# Residue replacements in a nanobody against a YdhG-like protein

The target was a bacterial YdhG-like domain-containing protein.

Target sequence: MKRRTTGTRRKATSAKANKPKTHDDYLAAVAEDKRAALQKLRQAIKSAAPKAEECVSYQVPTFRLNGRFLVAYGAATNHCAFYPGSTVKALKDELKGYDTGNGTIRFPASKPLPTGLVRKLVRLRIEETG

Starting nanobody, numbered sequentially along the chain: QVQLQESGGGLVQPGGSLRLSCAASGSSIRHYDLGWYRQAPGKQRELVAAIFENGFAFYADSVKGRFTISRDNAKNTVYLQMNSLKPEDTAVYYCTAIDQGGTYEYWGQGTQVTVSS

The predicted pose of the binder on its target:
Amino acid sequence: MKRRTTGTRRKATSAKANKPKTHDDYLAAVAEDKRAALQKLRQAIKSAAPKAEECVSYQVPTFRLNGRFLVAYGAATNHCAFYPGSTVKALKDELKGYDTGNGTIRFPASKPLPTGLVRKLVRLRIEETG
Amino acid sequence: QVQLQESGGGLVQPGGSLRLSCAASGSSIRHYDLGWYRQAPGKQRELVAAIFENGFAFYADSVKGRFTISRDNAKNTVYLQMNSLKPEDTAVYYCTAIDQGGTYEYWGQGTQVTVSS
Repeated sequence: MKRRTTGTRRKATSAKANKPKTHDDYLAAVAEDKRAALQKLRQAIKSAAPKAEECVSYQVPTFRLNGRFLVAYGAATNHCAFYPGSTVKALKDELKGYDTGNGTIRFPASKPLPTGLVRKLVRLRIEETG
Repeated sequence: QVQLQESGGGLVQPGGSLRLSCAASGSSIRHYDLGWYRQAPGKQRELVAAIFENGFAFYADSVKGRFTISRDNAKNTVYLQMNSLKPEDTAVYYCTAIDQGGTYEYWGQGTQVTVSS
């Protein structure tokens, strides 16, 4: 009987996936104006989901609730971004005038997202994850 | 634990397209965040794209608009559609998965993509 190695050859056991960086570490490397806007966003998310845990997944600062992905955010070259996912489509009417697409809301550092809008998007995400 | 196997790599002319597949076994990918990294000769490994449990997808600037990551939880498979390929996209491409807690990262063995005339 012939034995062949098939499928996945690589595992990371006992080692952490991509030695995680914190949201603080991420934000420290971001330009000051974007950092301020993203800190406001981060606090709005935390206010709507106080039990969510911060982590960094695939180099993206994320929030998880009960181990499940909730929302994420980030800085791009020319803007900030909030990644609430499918709730962008669910709130299409309230998001008119915002730069949106593919579960993403983009905004300039000079125009942080309103806290109330962020909280509403996060609360819808919480409902989606049950 | 999840095991990952990539397929679909090969030689393609500039401007061409390839679709990479990554078949998972051992566990359902439903609750994993999934991604693709690549490593070109003499360069550090870089994130190409990730797709999170909720369907949010993230792309490196160098591939945005040309590459699309997708997942099919029913087939336990993640895909990378690569369009408008450039010689700079030549690399070994690795499928990865991160569990819900973010503690462990699993890697396939890689598939070679070569963009050359």

All structures and binding outcomes here were computed, with no experimental measurement behind them.

## 1. Glu53Asp/Gln100Asn/Glu105Gln

In the starting binder, the first parent, Glu53 formed a salt bridge with target Arg68, Gln100 lay against that arginine, and Glu105 grazed the target. The replacements left predicted binding about the same, and the parent was kept. Asp53 paired with target Arg64 instead, perhaps compensating for the lost bridge, while Asn100 and Gln105 made only light contact.

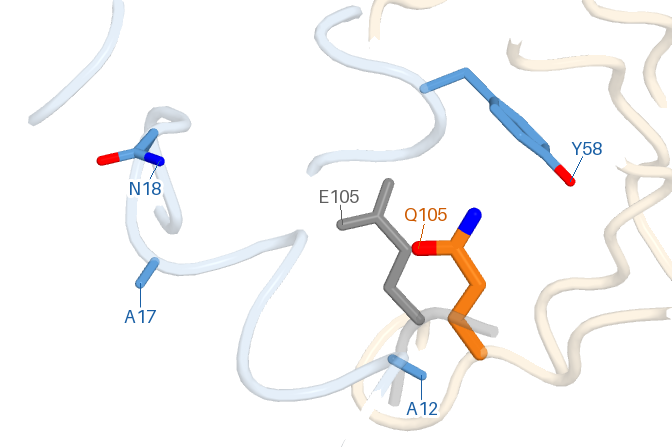
Glu105Gln, with the old side chain gray, the new one orange, and target Ala12, Ala17, Asn18 and Tyr58 blue. In every panel, a dashed line is a polar contact in that particular model; the text counts only contacts that most of the models share.

## 2. Glu53Asp/Glu105Gln

Glu53, the partner of target Arg68, and the peripheral Glu105 were replaced again, with Gln100 left alone. The variant was modelled as about as effective as the parent, which stayed. Asp53 rested against target Arg68 and hydrogen-bonded to the backbone of Phe69, suggesting that this region could accommodate an acid in several ways.

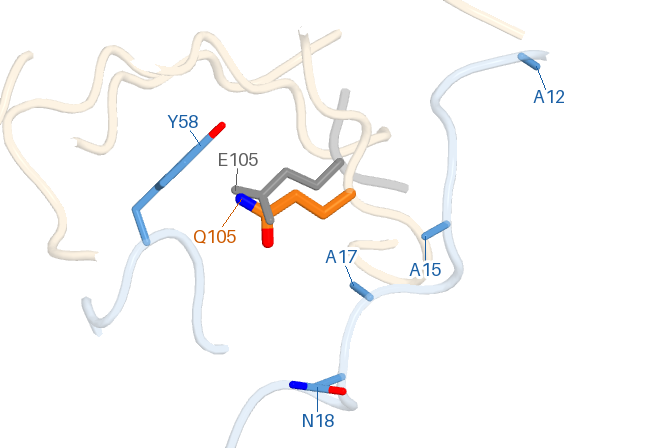
Glu105Gln with target Ala12, Ala15, Ala17, Asn18 and Tyr58.

## 3. Gly35Trp/Tyr104Leu

Binder Gly35 made a backbone hydrogen bond to target Tyr58, and Tyr104 brushed target Ala12. Replacing both yielded a far looser predicted binder, which was discarded. No reliable pose emerged, but an indole in place of glycine probably took space needed by the target tyrosine.

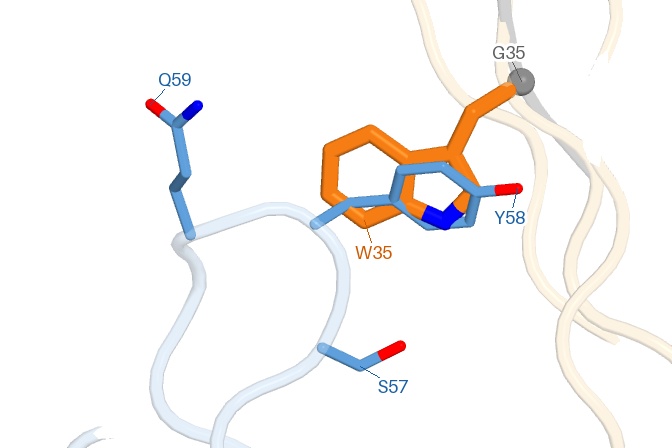
Gly35Trp laid onto the parent's pose, with target Ser57, Tyr58 and Gln59.

## 4. Tyr104Gln/Tyr106Phe

In the binder's CDR3, Tyr104 skimmed target Ala12 and Tyr106 had no consistent partner. The model suggested that these replacements left affinity roughly where it was, so the parent remained. Gln104 made no lasting contact, Phe106 met target Thr6, and binder Trp107 left target Arg10. These peripheral contacts apparently mattered little.

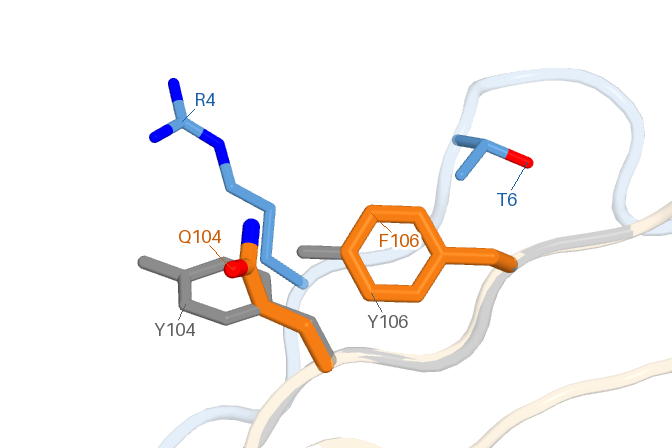
Tyr104Gln/Tyr106Phe near target Arg4 and Thr6, with the parent laid onto the new pose.

## 5. Phe52Gly/Phe58Ile/Tyr104Phe

Binder Phe52 lay across target Ser57, Tyr58, Val60 and Phe69, binder Phe58 touched Val60, and Tyr104 grazed target Ala12. The prediction was a far poorer binder, and the parent stood. Gly52 had no stable contact, although Ile58 reached target Val60 and Tyr83, and Phe104 met target Lys11. Losing the broadly packed ring at position 52 was the likeliest cause.

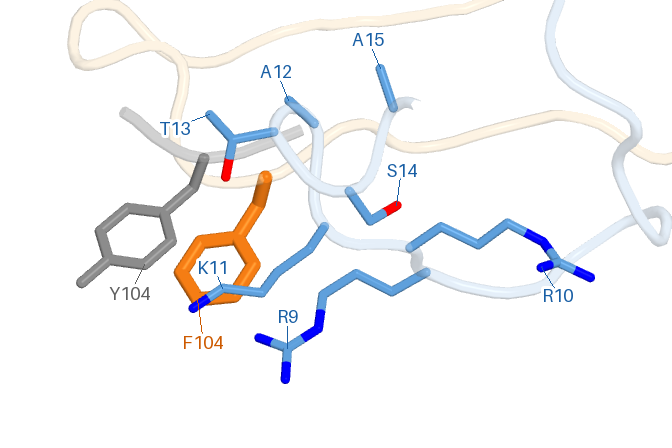
Tyr104Phe beside the target segment from Arg9 to Ala15.

## 6. Asp33Trp/Glu105Lys

Binder Asp33 hydrogen-bonded to target Ser57, engaged Tyr58 and formed a salt bridge with Arg64, whereas Glu105 hardly reached the target. The replacements rendered the binder far less potent in the model and were dropped. The complex could not be placed reliably. Tryptophan plausibly crowded the site while removing the charge that suited target Arg64, though the charge reversal at 105 may have contributed.

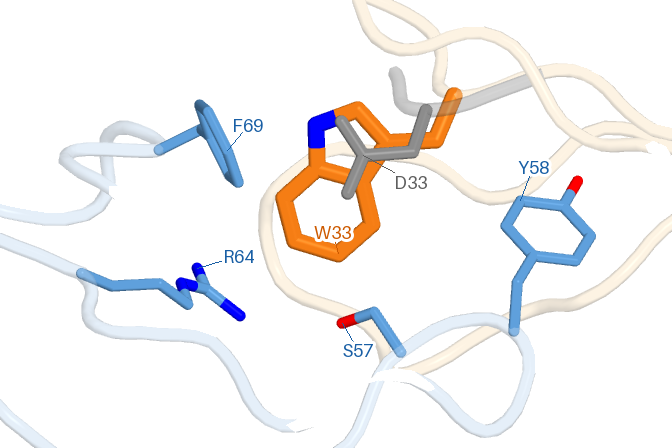
Asp33Trp with target Ser57, Tyr58, Arg64 and Phe69.

## 7. Phe58Leu/Ala97Asn/Tyr106Trp

Binder Phe58 rested on target Val60, Ala97 brushed target Tyr58, and Tyr106 lacked a regular partner. The variant was predicted to bind more weakly than the parent and was set aside. Leu58 and Asn97 kept similar contacts, Trp106 met target Arg9, and Trp107 lost target Arg10. These changes did not clearly explain the decline.

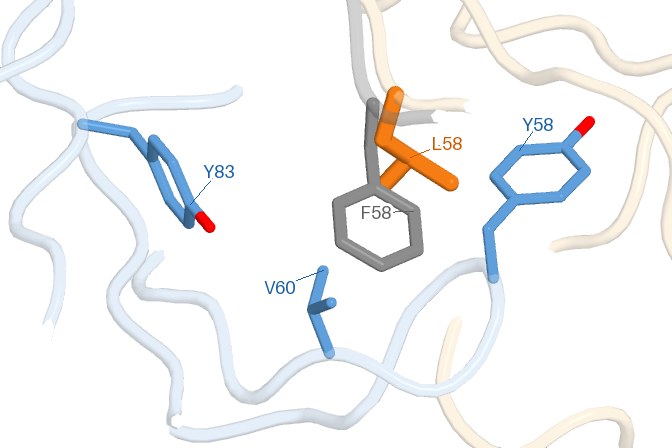
Phe58Leu with target Tyr58, Val60 and Tyr83.

## 8. Glu53Asp/Gln100Asn/Gly101Arg

Binder Glu53 and Gln100 both engaged target Arg68, while Gly101 made no persistent contact. Replacing all three yielded a tighter predicted binder, which became the parent.

Asp53 formed a salt bridge with target Arg64, lay against Arg68 and Phe69, and hydrogen-bonded to the Phe69 backbone. Asn100 added a backbone hydrogen bond to Arg64, while Arg101 found no fixed partner. The shorter side chains may have fitted this basic patch more closely. Both had appeared in variant 1 without benefit, however, so Arg101 or the retention of Glu105 probably mattered too.

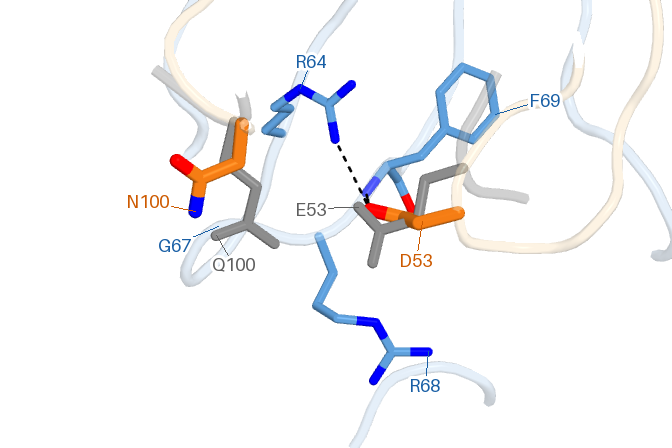
Glu53Asp/Gln100Asn with target Arg64, Gly67, Arg68 and Phe69.

## 9. Phe52Gln/Ile98Met/Glu105Val

In the new parent, Phe52 covered target Ser57, Val60, Thr62 and Phe69, and Ile98 lay against target Tyr58. Glu105 touched target Ala12 and shared a backbone hydrogen bond with Arg10. The model put the variant's affinity far lower, and it was rejected. Gln52 retained only Phe69, Met98 contacted Ser57 and Tyr58, and Val105 merely grazed the target. As in variant 5, lost aromatic packing was a probable cause.

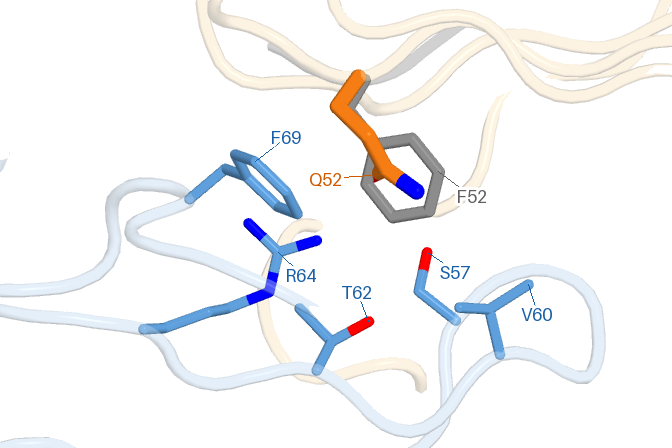
Phe52Gln with target Ser57, Val60, Thr62, Arg64 and Phe69.

## 10. Gly35Trp/Ala50Leu

Binder Gly35 and Ala50 both met target Tyr58, through a backbone hydrogen bond and packing, respectively. The predicted result was a far poorer binder than the parent, which was retained. No dependable pose was found. Enlarging two small residues presumably filled the recess that received the tyrosine.

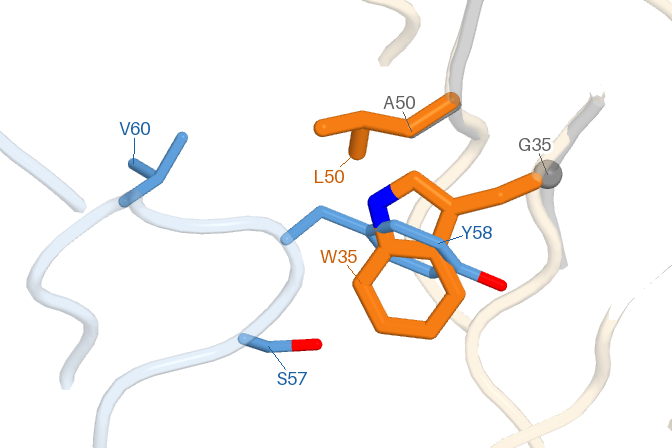
Gly35Trp/Ala50Leu laid onto the parent's pose, with target Ser57, Tyr58 and Val60.

## 11. Phe58Thr/Asp99Pro

Binder Phe58 leaned on target Val60, and Asp99 had no settled contact. The replacements rendered the binder more potent in the prediction, and this variant became the parent.

Thr58 only brushed Val60, and Pro99 only brushed target Arg64. Binder Asn100, however, gained a hydrogen bond to the backbone of target Gly67, while Phe52 lost target Thr62. Proline restricts backbone motion and may have held CDR3 in a suitable shape, although neither replacement was tested alone.

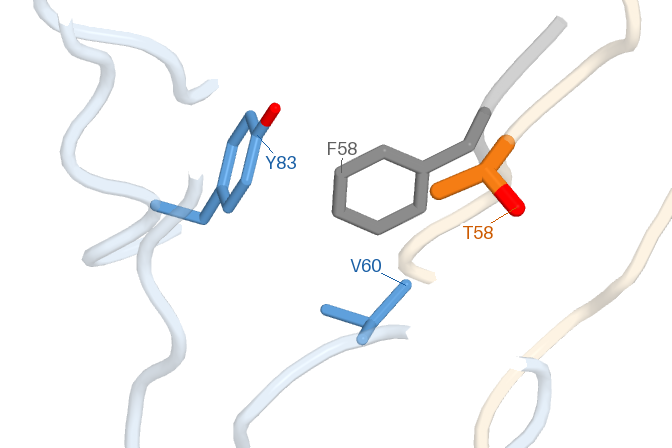
Phe58Thr with target Val60 and Tyr83.

## 12. Thr58Leu/Asn100Gln/Glu105Gln

Binder Asn100 hydrogen-bonded to target Arg64 and Gly67, while Thr58 and Glu105 lightly touched target Val60 and Tyr58, respectively. The variant was a weaker binder in the model and was not kept. Leu58 packed against Val60, but binder Phe52 lost that contact. Gln100 kept the Arg64 bond and exchanged Gly67 for the backbone of target Phe69. The longer amide may have suited the target loop less well, or leucine may have displaced Phe52.

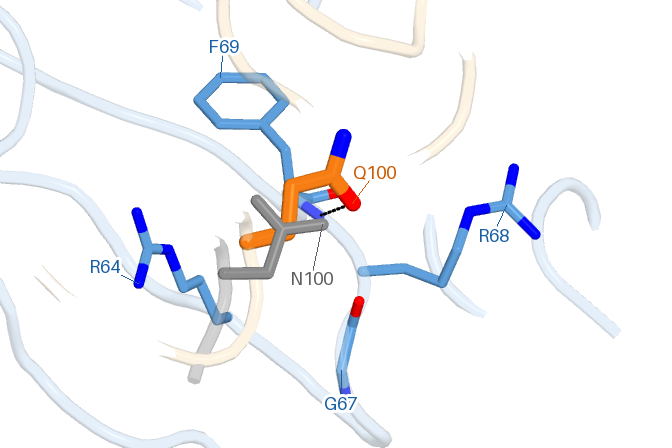
Asn100Gln with target Arg64, Gly67, Arg68 and Phe69.

## 13. Asp33Leu/Ile98Asp

Binder Asp33 bonded to target Ser57 and Arg64 and, like Ile98, flanked target Tyr58. The two replacements yielded a looser predicted binder, leaving the parent in place. Asp98 took over the bonds to Ser57 and Arg64, and Leu33 met target Tyr58 and Phe69. Binder Asp53 and Asn100, however, lost their bonds to the backbones of target Phe69 and Gly67. Moving the acid apparently preserved its partners at a cost to neighboring contacts.

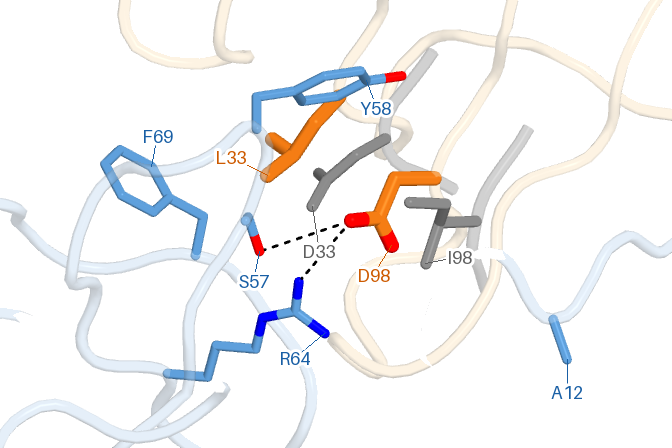
Asp33Leu/Ile98Asp with target Ser57, Tyr58, Arg64 and Phe69.

## 14. Phe56Arg/Thr96Gln

Binder Phe56 lay against target Phe69 and Tyr83, and Thr96 hydrogen-bonded to target Tyr58 through both backbone and side chain. The model suggested far lower affinity after replacement, and the parent stayed. With no trustworthy pose, the cause was uncertain. Arginine may have suited the aromatic patch poorly, or glutamine may have crowded Tyr58.

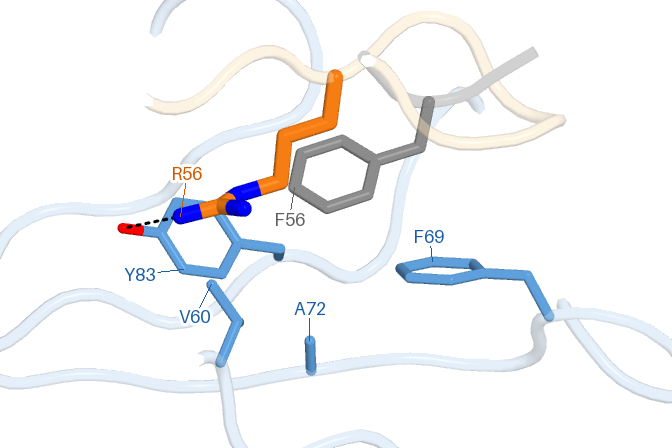
Phe56Arg with target Val60, Phe69, Ala72 and Tyr83.

## 15. Asp33His/Ala50Val/Asp53Tyr

Binder Asp33 and Asp53 formed salt bridges with target Arg64 and Arg68, respectively, and Ala50 touched target Tyr58. The prediction was a far poorer binder, which was discarded. His33 and Tyr53 both contacted target Phe69, Tyr53 hydrogen-bonded to target Arg125, and Val50 stayed against Tyr58. These contacts probably could not make up for the lost salt bridges.

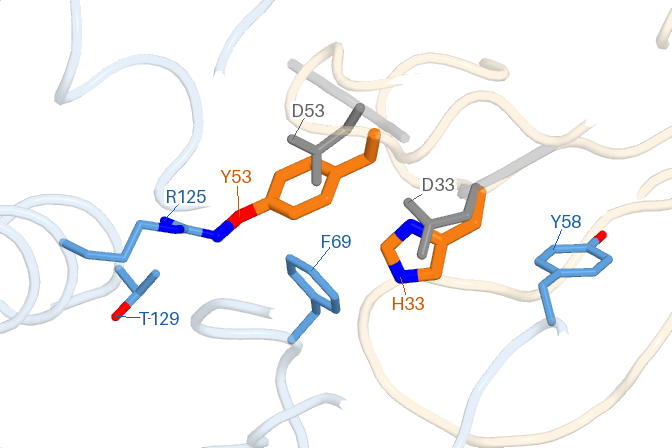
Asp33His/Asp53Tyr with target Tyr58, Phe69, Arg125 and Thr129, the parent laid onto the new pose.

## 16. Gly35Tyr/Phe56Tyr

The backbone of binder Gly35 bonded to target Tyr58, and Phe56 adjoined target Phe69 and Tyr83. The replacements rendered the binder far less potent in the computation and were not adopted. No credible pose resulted. Crowding at position 35 would agree with variants 3 and 10, though the added hydroxyl at 56 could also have interfered.

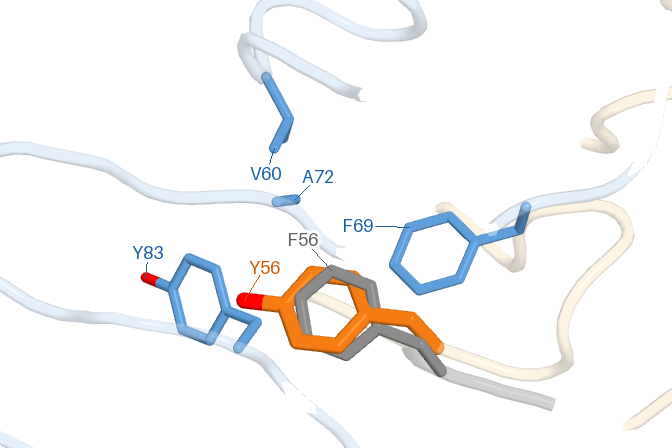
Phe56Tyr laid onto the parent's pose, with target Val60, Phe69, Ala72 and Tyr83.

## 17. Thr58Met/Thr96Phe

Binder Thr58 skimmed target Val60, and Thr96 hydrogen-bonded to target Tyr58. The variant was predicted to be a far weaker binder than the parent, which was kept. Its pose was unresolved. Phenylalanine at 96 removed a hydroxyl and added bulk, probably disturbing the tyrosine site, as glutamine may have done in variant 14.

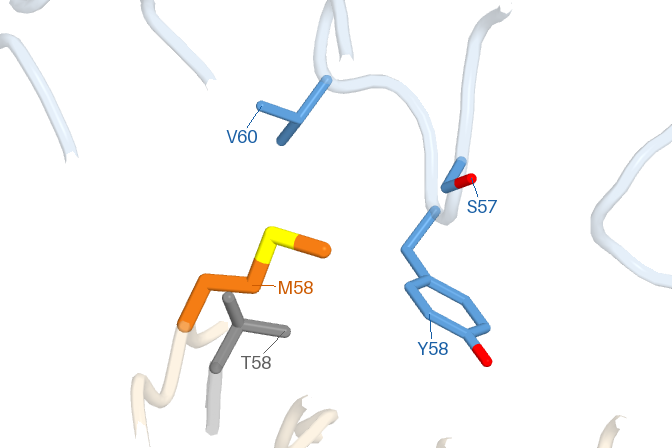
Thr58Met with target Ser57, Tyr58 and Val60.

## The final design and what the predictions favored

The best design was variant 11, which carried Glu53Asp/Phe58Thr/Asp99Pro/Gln100Asn/Gly101Arg and was predicted to bind far better than the starting nanobody.

Final sequence: QVQLQESGGGLVQPGGSLRLSCAASGSSIRHYDLGWYRQAPGKQRELVAAIFDNGFATYADSVKGRFTISRDNAKNTVYLQMNSLKPEDTAVYYCTAIPNRGTYEYWGQGTQVTVSS

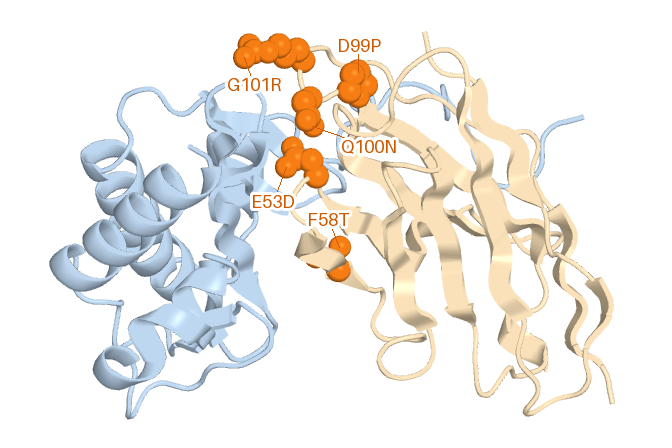
The final complex, with the target pale blue, the binder pale orange, and side chains that differ from the start as orange spheres.

The confidently modelled interface centered on target Tyr58. Binder Gly35 and Thr96 hydrogen-bonded to it, while Asp33, Tyr37, Leu47, Ala50 and Ile98 packed around it. The predictions favored leaving room there, with glycine at 35, alanine at 50 and threonine at 96. Alongside, they favored phenylalanines at binder positions 52 and 56 to cover target Val60, Phe69 and Tyr83.

Around target Arg64 and Arg68, the favored binder offered short polar side chains: aspartates at 33 and 53 for salt bridges, and asparagine at 100 for the backbone of target Gly67. Binder Thr58, Pro99 and Arg101 accompanied the gains with little direct contact, and positions 104 to 106 tolerated some change.

Because replacements came in groups, individual roles remained inferences. Taken together, the predictions argued against adding bulk around target Tyr58, removing the ring at binder position 52, or giving up the acids that faced the target's arginines.